Mutations in a minibinder designed against dTDP-4-dehydrorhamnose 3,5-epimerase

The target was dTDP-4-dehydrorhamnose 3,5-epimerase from a Planctomycetota bacterium.

Target sequence: MRFVGTGLQGAWIIETESHEDTRGSFARTFCAREFRERRLESRMVQSSISRNQLRHTLRGLHWQAGAAGEAKLIHCVRGEILDVLVDLRRGSPTFGRHEKVVLSEDNQRMVYVPRGFAHGFLTLRDDTWVSYQMTNHYAPQSARGLKWNDPHLIIAWPVDQPRVSDQDANWPDFEPAAITAEMP

Starting binder sequence: MTKEELKQAVKNLDAEIERLLVVEKKLNKKAEKLKSSGASQEEIEQVEQEISIVEDAAFDAIPAMTRVELLL

This is the structural model for those sequences.
């Protein structure tokens, strides 16, 4: 796999290497050895898939606090998403900054989301499927979020009124002191 | 803990991770040689067990280092 740095240290764009024959193609989408060589967390303990019927569906921005903290591998297996990462690491020079990455079934891209980040996405096509691999179990008591349209983060979404759940619409605004107190 | 103590802990964990990755690489090369040379199943299984132990140590050390970094 090819690892491409982002503007947020420790967050990676991961490009698959596809091998084609007459039946179609084969590509490795995860390798624990390659992840360890880059000091990435590689013990994936839960995997999930979301199916999004309509484009402009927004999920996020999510993180888990404390001992339930996790890294994630994000793969758009069908359709297309604008994937968003927010750096919430207390001592980071990029604390409170975000990155946007287009992931699609066509572009051979995945994203590694380090521990200490919030994550979300907006679907850009109907019938979009997103695969997640996580390094920790879902912990509802530790689940946290940031509002997608937070006035301090100023994430430039390509739509004004995405389809968003009540929960995701109602996360608290970005509050650095509160977040850094809960993150460890 | 002081910021300096936390920074030293990160450096120590990073050095340990490097040592584990070097050992893992050597063990994988040994396993490849044994398989290609027709070594016994017992010899191959012993090296594969050693690889598993080293992999588990690295799996634990990397998130430990990341969690210490979050305290900085």
């Amino acid at each position: 796999m090819r690892f491409v740095g982002t503007g947020l240290q420790g967050a990676w764009i991961i490009e698959t290497e596809s091998h084609e024959d007459t039946r179609g193609s084969f590509a490795r989408t995860f390798c624990a050895r390659e992840f360890r060589e880059r000091r990435l967390e590689s013990r994936m303990v839960q995997s999930s898939i979301s199916r999004n019927q309509l484009r402009h569906t927004l999920r996020g921005l999510h993180w888990q606090a404390g001992a339930a903290g996790e890294a994630k591998l994000i793969h758009c297996v069908r359709g297309e998403i604008l994937d968003v990462l927010v750096d919430l690491r207390r001592g980071s020079p990029t604390f409170g900054r975000h990155e946007k990455v287009v992931l699609s079934e066509d572009n051979q891209r995945m994203v590694y989301v380090p521990r200490g980040f919030a994550h979300g996405f907006l679907t850009l096509r109907d019938d979009t499927w997103v695969s997640y691999q996580m390094t920790n179990h879902y912990a509802p008591q530790s689940a946290r979020g940031l509002k997608w349209n937070d006035p301090h983060l100023i994430i430039a979404w390509p739509v004004d009124q995405p389809r968003v759940s009540d929960q995701d619409a109602n996360w608290p605004d970005f509050e650095p002191a509160a977040i850094t107190a809960e993150m460890p | 803990m002081t910021k300096e103590e936390l920074k030293q802990a990160v450096k120590n964990l990073d050095a340990e991770i490097e040592r584990l990755l070097v050992v893992e690489k050597k063990l994988n090369k040994k396993a490849e040689k044994l398989k290609s040379s027709g070594a016994s199943q017992e010899e191959i299984e012993q090296v594969e067990q050693e690889i598993s132990i080293v992999e588990d140590a690295a799996f634990d050390a990397i998130p430990a280092m990341t969690r210490v970094e979050l305290l900085l």

All structures and outcomes described here were predicted by models, and none was tested experimentally.

The first design, Asp60Glu+Leu70Phe, was predicted to bind far less strongly than the starting binder, which served as the reference and was retained. In the binder's second helix, Asp60 had formed a salt bridge with target Arg43, and Leu70 had rested against target Arg89, Arg115 and Met183. The variant could not be placed reliably on the target. A longer acid or a bulkier aromatic ring might each have disturbed the fit, but their effects were not separated.

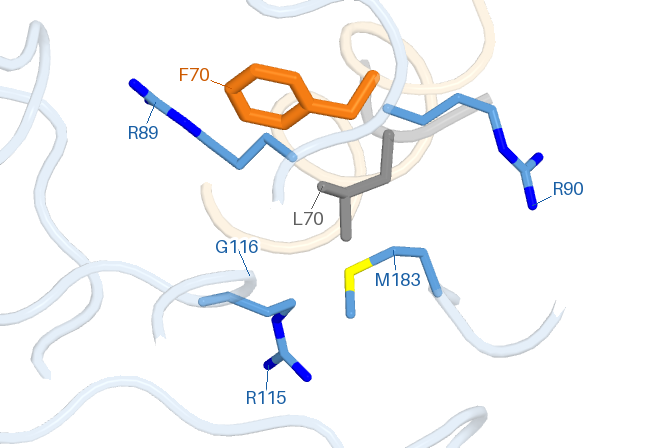
Leu70Phe near target Arg89, Arg115 and Met183, with the old side chain in gray, the new one in orange and target residues in blue. The close-ups each come from a single predicted structure, whose polar contacts are dashed; some don't hold up in repeat predictions, and the text doesn't count them.

Arg67Tyr was expected to weaken binding and was not kept. Binder Arg67, in the second helix, had lain against target Arg115 despite their shared positive charge. Tyrosine removed that pairing of like charges, yet the model found no dependable binding arrangement. The flexible arginine may have fitted there better than a rigid ring.

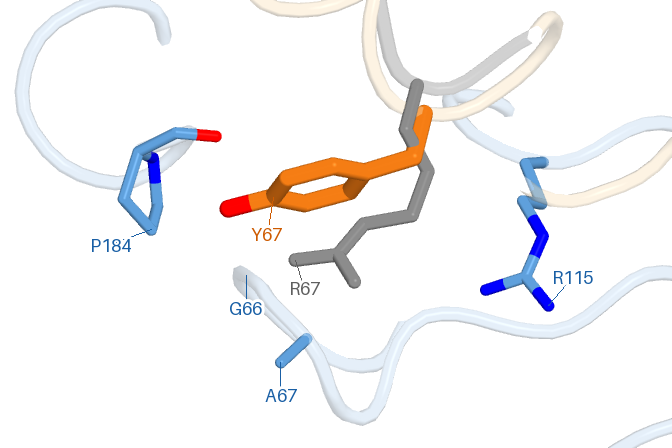
Arg67Tyr near target Arg115 and Pro184.

Against the reference, Pro63His was predicted to give a better binder, and this design became the new reference. Pro63 had touched target Glu41, whereas the histidine hydrogen-bonded to target Arg115. Binder Thr66 exchanged its contact with Arg115 for a hydrogen bond to Glu41, binder Met65 reached target Arg39, and binder Ile62 lost touch with target Leu40. Proline lacks the backbone NH needed for regular helical hydrogen bonding, so removing it from the second helix may have mattered as much as any new contact.

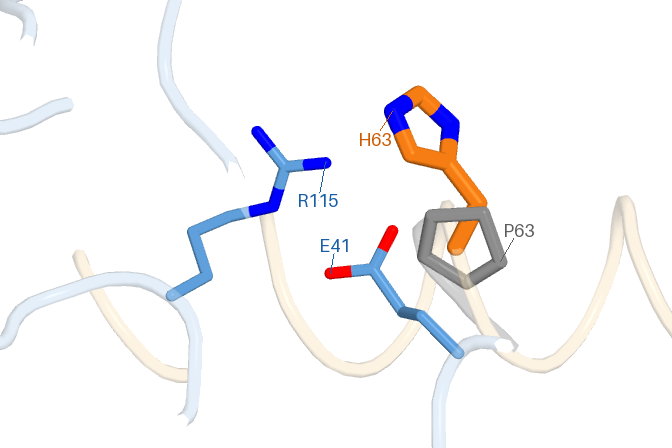
Pro63His with target Glu41 and Arg115.

Predicted affinity after Asp56Ser was reduced, and the reference stood. Binder Asp56, in the second helix, had formed a salt bridge with target Arg43, while the neutral serine made no lasting contact. Binder Arg67 also ceased to hold its charge close to target Arg115, without evident benefit. The result suggested that negative charge near Arg43 was useful.

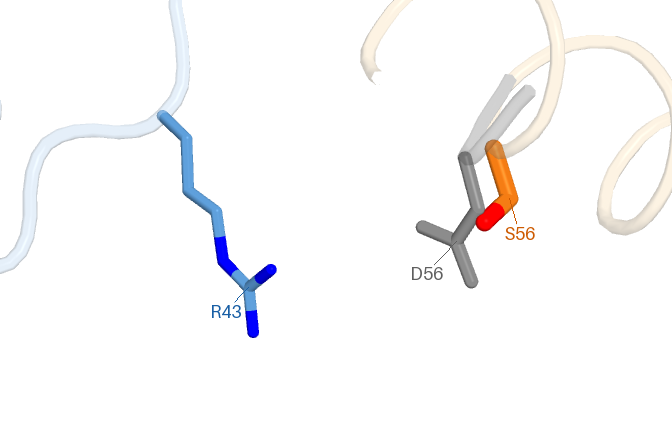
Asp56Ser with target Arg43.

The Glu24His+Glu55Asp variant was modelled as binding far less strongly than the reference and was discarded. Glu24, in the binder's first helix, had formed salt bridges with target Arg33 and Arg36. Glu55, in the second, had lain along Arg36 and paired with its charge. The variant had no well-defined position on the target. Removing one acid and shortening the other plausibly left this basic target helix poorly complemented, although neither mutation could be blamed individually.

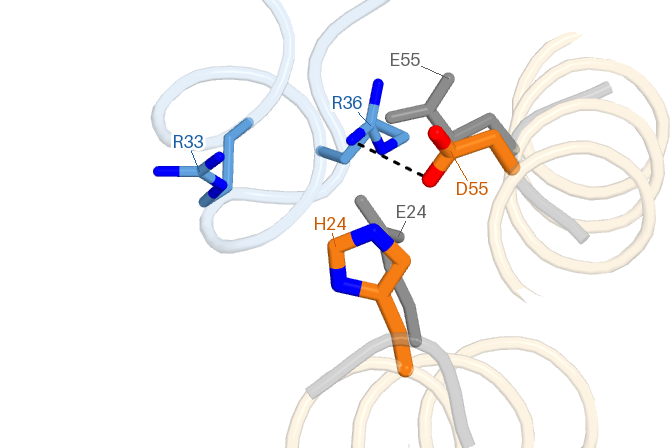
Glu24His+Glu55Asp with target Arg33 and Arg36.

Phe59Ser was expected to strengthen binding greatly and was carried forward. In the binder's second helix, the phenylalanine had pressed against target Ser42 and Arg43. Serine kept only the Arg43 contact, and binder Ile62 regained its contact with target Leu40. One interpretation was that the large hydrophobic ring had crowded a polar loop, and that a small side chain let the helix settle more comfortably against it.

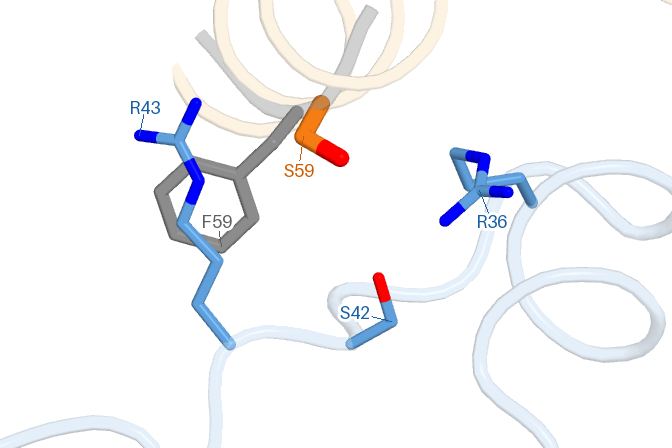
Phe59Ser with target Arg36, Ser42 and Arg43.

Against the new reference, Glu55Ala was predicted to leave binding about the same, and it was not adopted. The alanine only grazed target Arg36, giving up both the close contact and the salt bridge of the glutamate. A backbone hydrogen bond from binder Leu72 to target Arg90 also disappeared. These interactions thus seemed dispensable, perhaps in part because binder Glu24 still offered Arg36 an acidic partner.

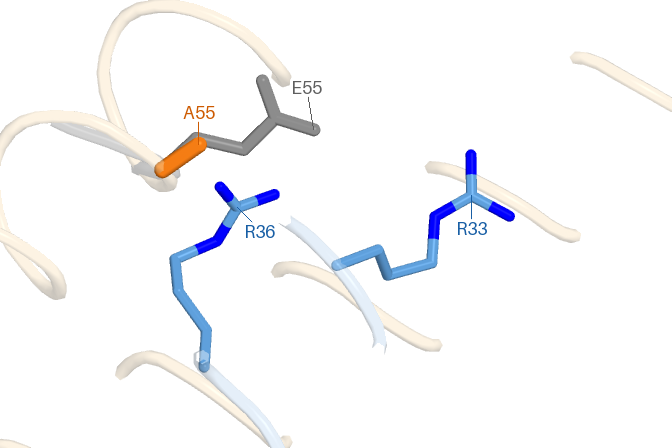
Glu55Ala with target Arg33 and Arg36.

Computed affinity after Ile62Arg was sharply reduced, so isoleucine was retained. From the binder's second helix, Ile62 had nestled among target Arg36, Arg39, Leu40 and Glu41, where a compact hydrophobic group could meet the leucine and the nonpolar stems of the charged residues. No reliable complex was obtained with arginine, which was probably too long for the site and also brought positive charge toward the target's arginines.

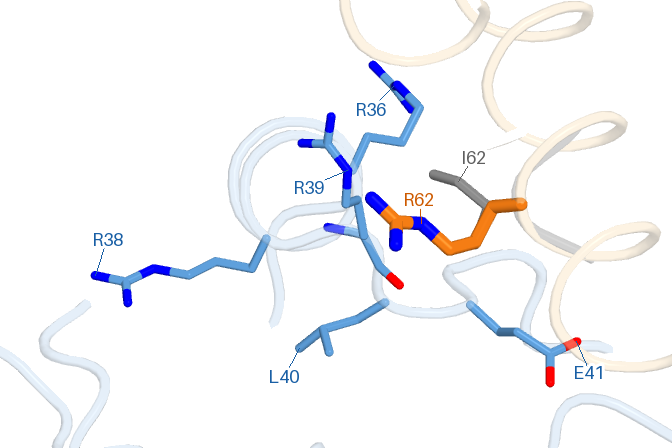
Ile62Arg, overlaid on the earlier design's pose, with target Arg36, Arg39, Leu40 and Glu41.

The Glu55Gln+Leu72Asn variant was predicted to bind less strongly than the reference and was set aside. Gln55 still lay against target Arg36 but could not form a salt bridge. At the binder's C terminus, Asn72 merely brushed target Gly91, and the backbone hydrogen bond to target Arg90 was gone. Binder Asn28 also lost a hydrogen bond to target Arg33. Because Glu55Ala had shed the same salt bridge and Arg90 bond at no apparent cost, those losses alone did not explain the decline.

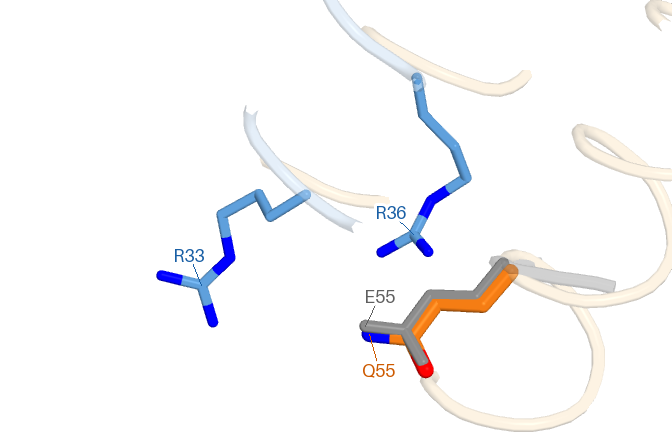
Glu55Gln with target Arg33 and Arg36.

Thr66Arg was expected to strengthen binding, and it joined the reference. Binder Thr66, in the second helix, had touched and hydrogen-bonded to target Glu41. The arginine remained against Glu41 but hydrogen-bonded to the backbone of target Arg39 instead. Its length presumably brought that backbone within reach, and the acidic Glu41 may have made positive charge acceptable at this spot on an otherwise basic surface.

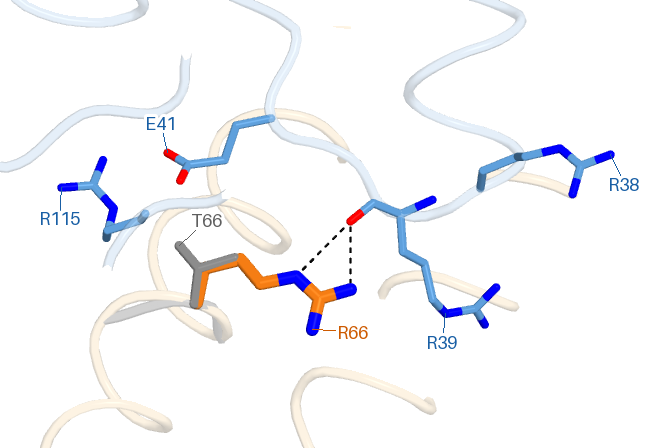
Thr66Arg with target Arg39, Glu41 and Arg115.

Against that reference, Ser52Ala+His63Ala was predicted to yield a better binder, and both mutations were carried forward. Binder position 52, in the second helix, made no persistent target contact with either side chain. His63 had by then been hydrogen-bonded to target Glu41 and Arg115, whereas Ala63 scarcely reached Glu41, and binder Met65 lost its contact with target Arg39. The contacts therefore did not account for the gain. Alanine's strong preference for helices could have helped at either position.

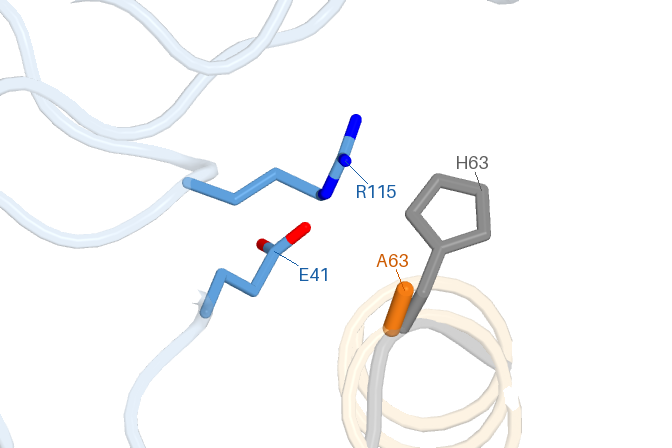
His63Ala with target Glu41 and Arg115.

Predicted affinity after Leu70Ile was essentially unchanged, and the binder kept its leucine. Isoleucine met the same target residues, Arg89, Arg115 and Met183. This patch appeared to accept an aliphatic side chain of that size regardless of where it branched.

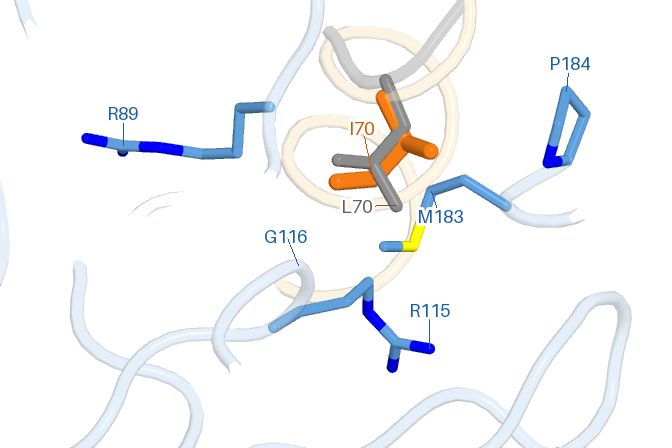
Leu70Ile with target Arg89, Arg115 and Met183.

The Ala63Phe+Leu72Lys variant was modelled as binding far less strongly than the reference and was dropped. Despite its size, Phe63 made only glancing contact with target Glu41 and Arg115. Lys72 skimmed target Arg90 without the backbone hydrogen bond that Leu72 had made. A hydrophobic ring between charged residues and a positive charge beside an arginine were both plausible liabilities, but the design did not distinguish between them.

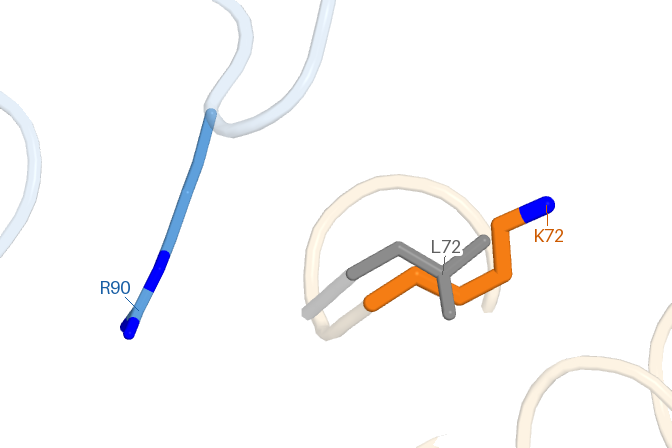
Leu72Lys with target Arg90.

Leu70Asp was expected to weaken binding severely and was not kept. The aspartate stayed against target Arg115 and formed a salt bridge with it, but lost the leucine's contacts with target Arg89 and Met183. Binder Arg67 also slipped away from Arg115, while binder Glu24 gained a salt bridge with target Arg33. Together with the tolerance of isoleucine, this suggested that nonpolar contact at position 70 was worth more than charge pairing, even among arginines.

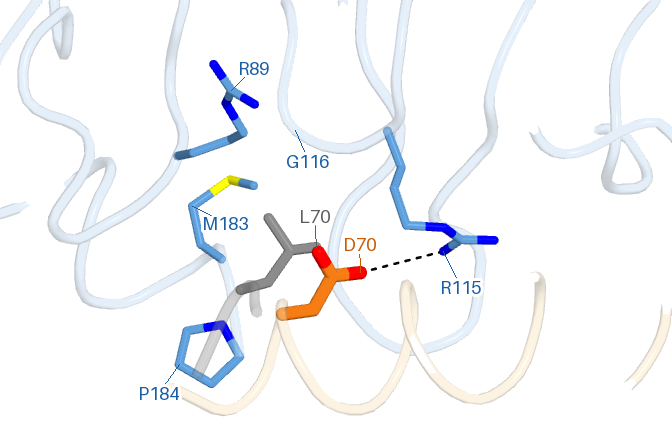
Leu70Asp with target Arg89, Arg115 and Met183.

Against the reference, Leu71Gln was predicted to give a binder of similar strength, and it was not adopted. At the end of the binder's second helix, glutamine preserved the backbone hydrogen bond to target Arg90 but lost the leucine's contact with target Pro184. That hydrophobic contact apparently contributed little.

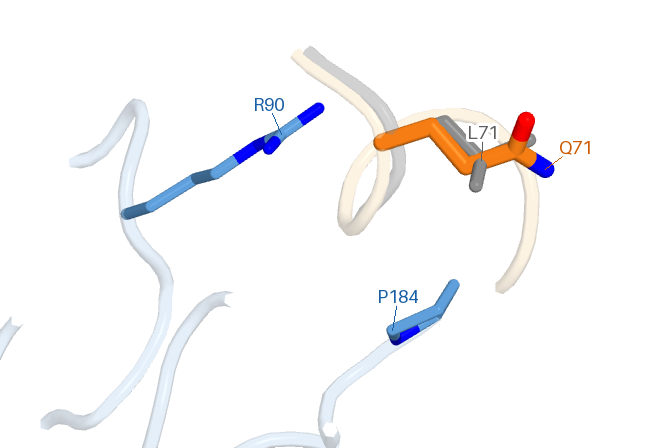
Leu71Gln with target Arg90 and Pro184.

Computed affinity after Ala63Glu was about the same, so alanine stayed. Where alanine had hardly reached target Glu41, the glutamate lay against it and formed salt bridges with target Arg43 and Arg115. Binder Ser59 gained contact with Arg43, but binder Asp56 lost its salt bridge to that residue. Repulsion from Glu41, and the exchange of one Arg43 partner for another, may have cancelled the benefit of the new pairings.

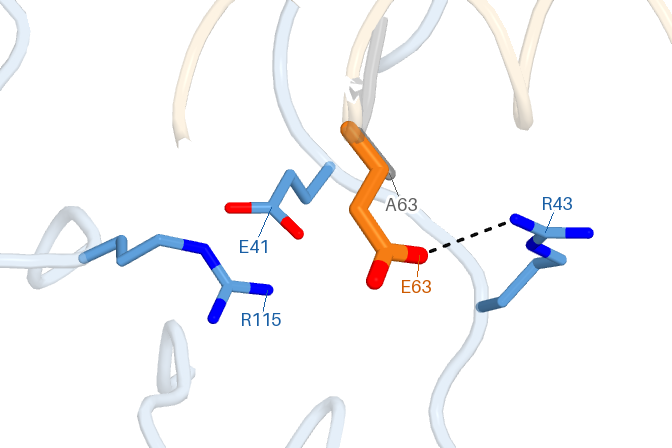
Ala63Glu with target Glu41, Arg43 and Arg115.

The Ile62Tyr variant was predicted to bind far less strongly than the reference and was discarded. The isoleucine had been seated among target Arg36, Arg39, Leu40 and Glu41, and with tyrosine the binder could not be positioned with any certainty. Since both a charged and an uncharged larger residue had this effect, limited space seemed the likeliest common cause.

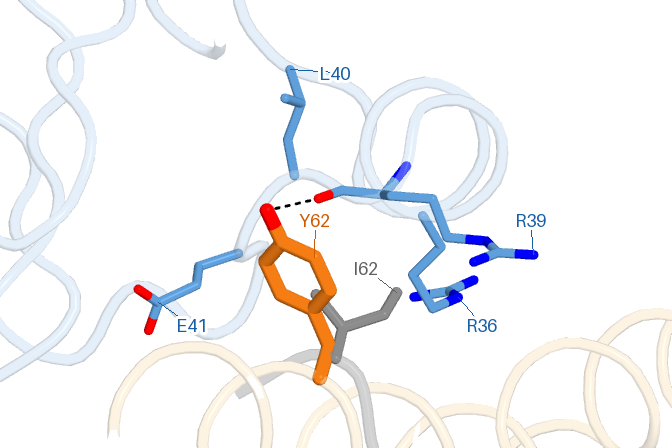
Ile62Tyr with target Arg36, Arg39, Leu40 and Glu41.

Leu71Met was expected to leave binding roughly unchanged and was not carried forward. The methionine touched target Pro184 only lightly, and the binder's backbone hydrogen bond to target Arg90 at this position was lost. As with glutamine, the result implied that little depended on this residue's contacts.

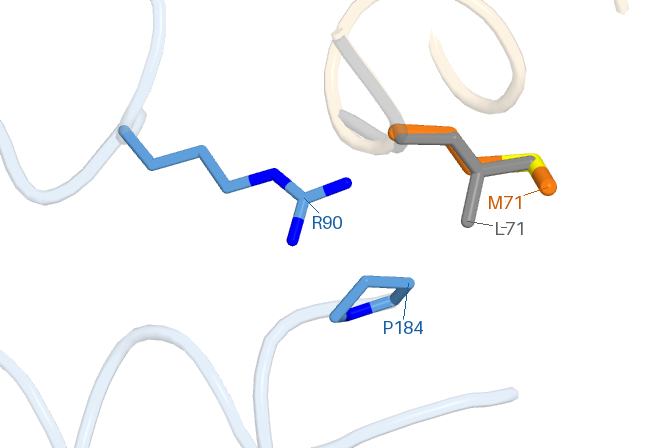
Leu71Met with target Arg90 and Pro184.

The best design overall was therefore the last reference, which differed from the start by Ser52Ala+Phe59Ser+Pro63Ala+Thr66Arg. Its interface was modelled with confidence, and it was predicted to bind far more strongly than the starting binder.

Final binder sequence: MTKEELKQAVKNLDAEIERLLVVEKKLNKKAEKLKSSGASQEEIEQVEQEIAIVEDAASDAIAAMRRVELLL

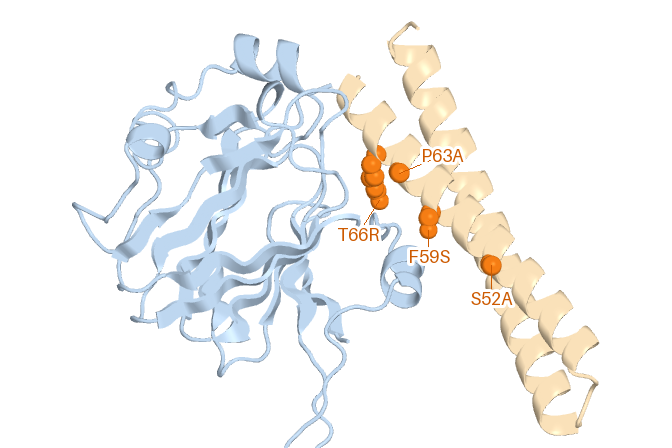
The final complex, with the target in pale blue, the binder in pale orange and the side chains that differ from the start as orange spheres.

Taken together, the predictions favored a binder that met this arginine-rich surface with compact hydrophobic anchors flanked by acids. The clearest anchors were binder Ile62, among target Arg36, Arg39, Leu40 and Glu41, and leucine or isoleucine at binder position 70, against target Arg89, Arg115 and Met183. Among the acids, binder Asp56 was useful opposite target Arg43, whereas Glu55 could be replaced by alanine. The final model also paired binder Asp14 and Glu18 with target Arg39, Glu24 with Arg36 and Asp60 with Arg43, and placed binder Ile17 and Leu21 against Arg39 and Arg36, respectively. None of these residues was varied on its own.

Elsewhere on the binder, the predictions favored small, polar serine over phenylalanine at position 59, and arginine at 66 to reach the backbone of target Arg39. Position 63 appeared to suit a helix-compatible residue such as alanine or glutamate in place of proline, and position 71 was permissive. The changes to avoid were larger side chains at 62, aspartate at 70, tyrosine in place of Arg67 and removal of the acid at 56. Both designs that replaced Leu72 were also predicted to bind more weakly, though each carried a second mutation. Added salt bridges or hydrogen bonds did not by themselves signal better predicted binding, and the largest computed gain came from making a side chain smaller.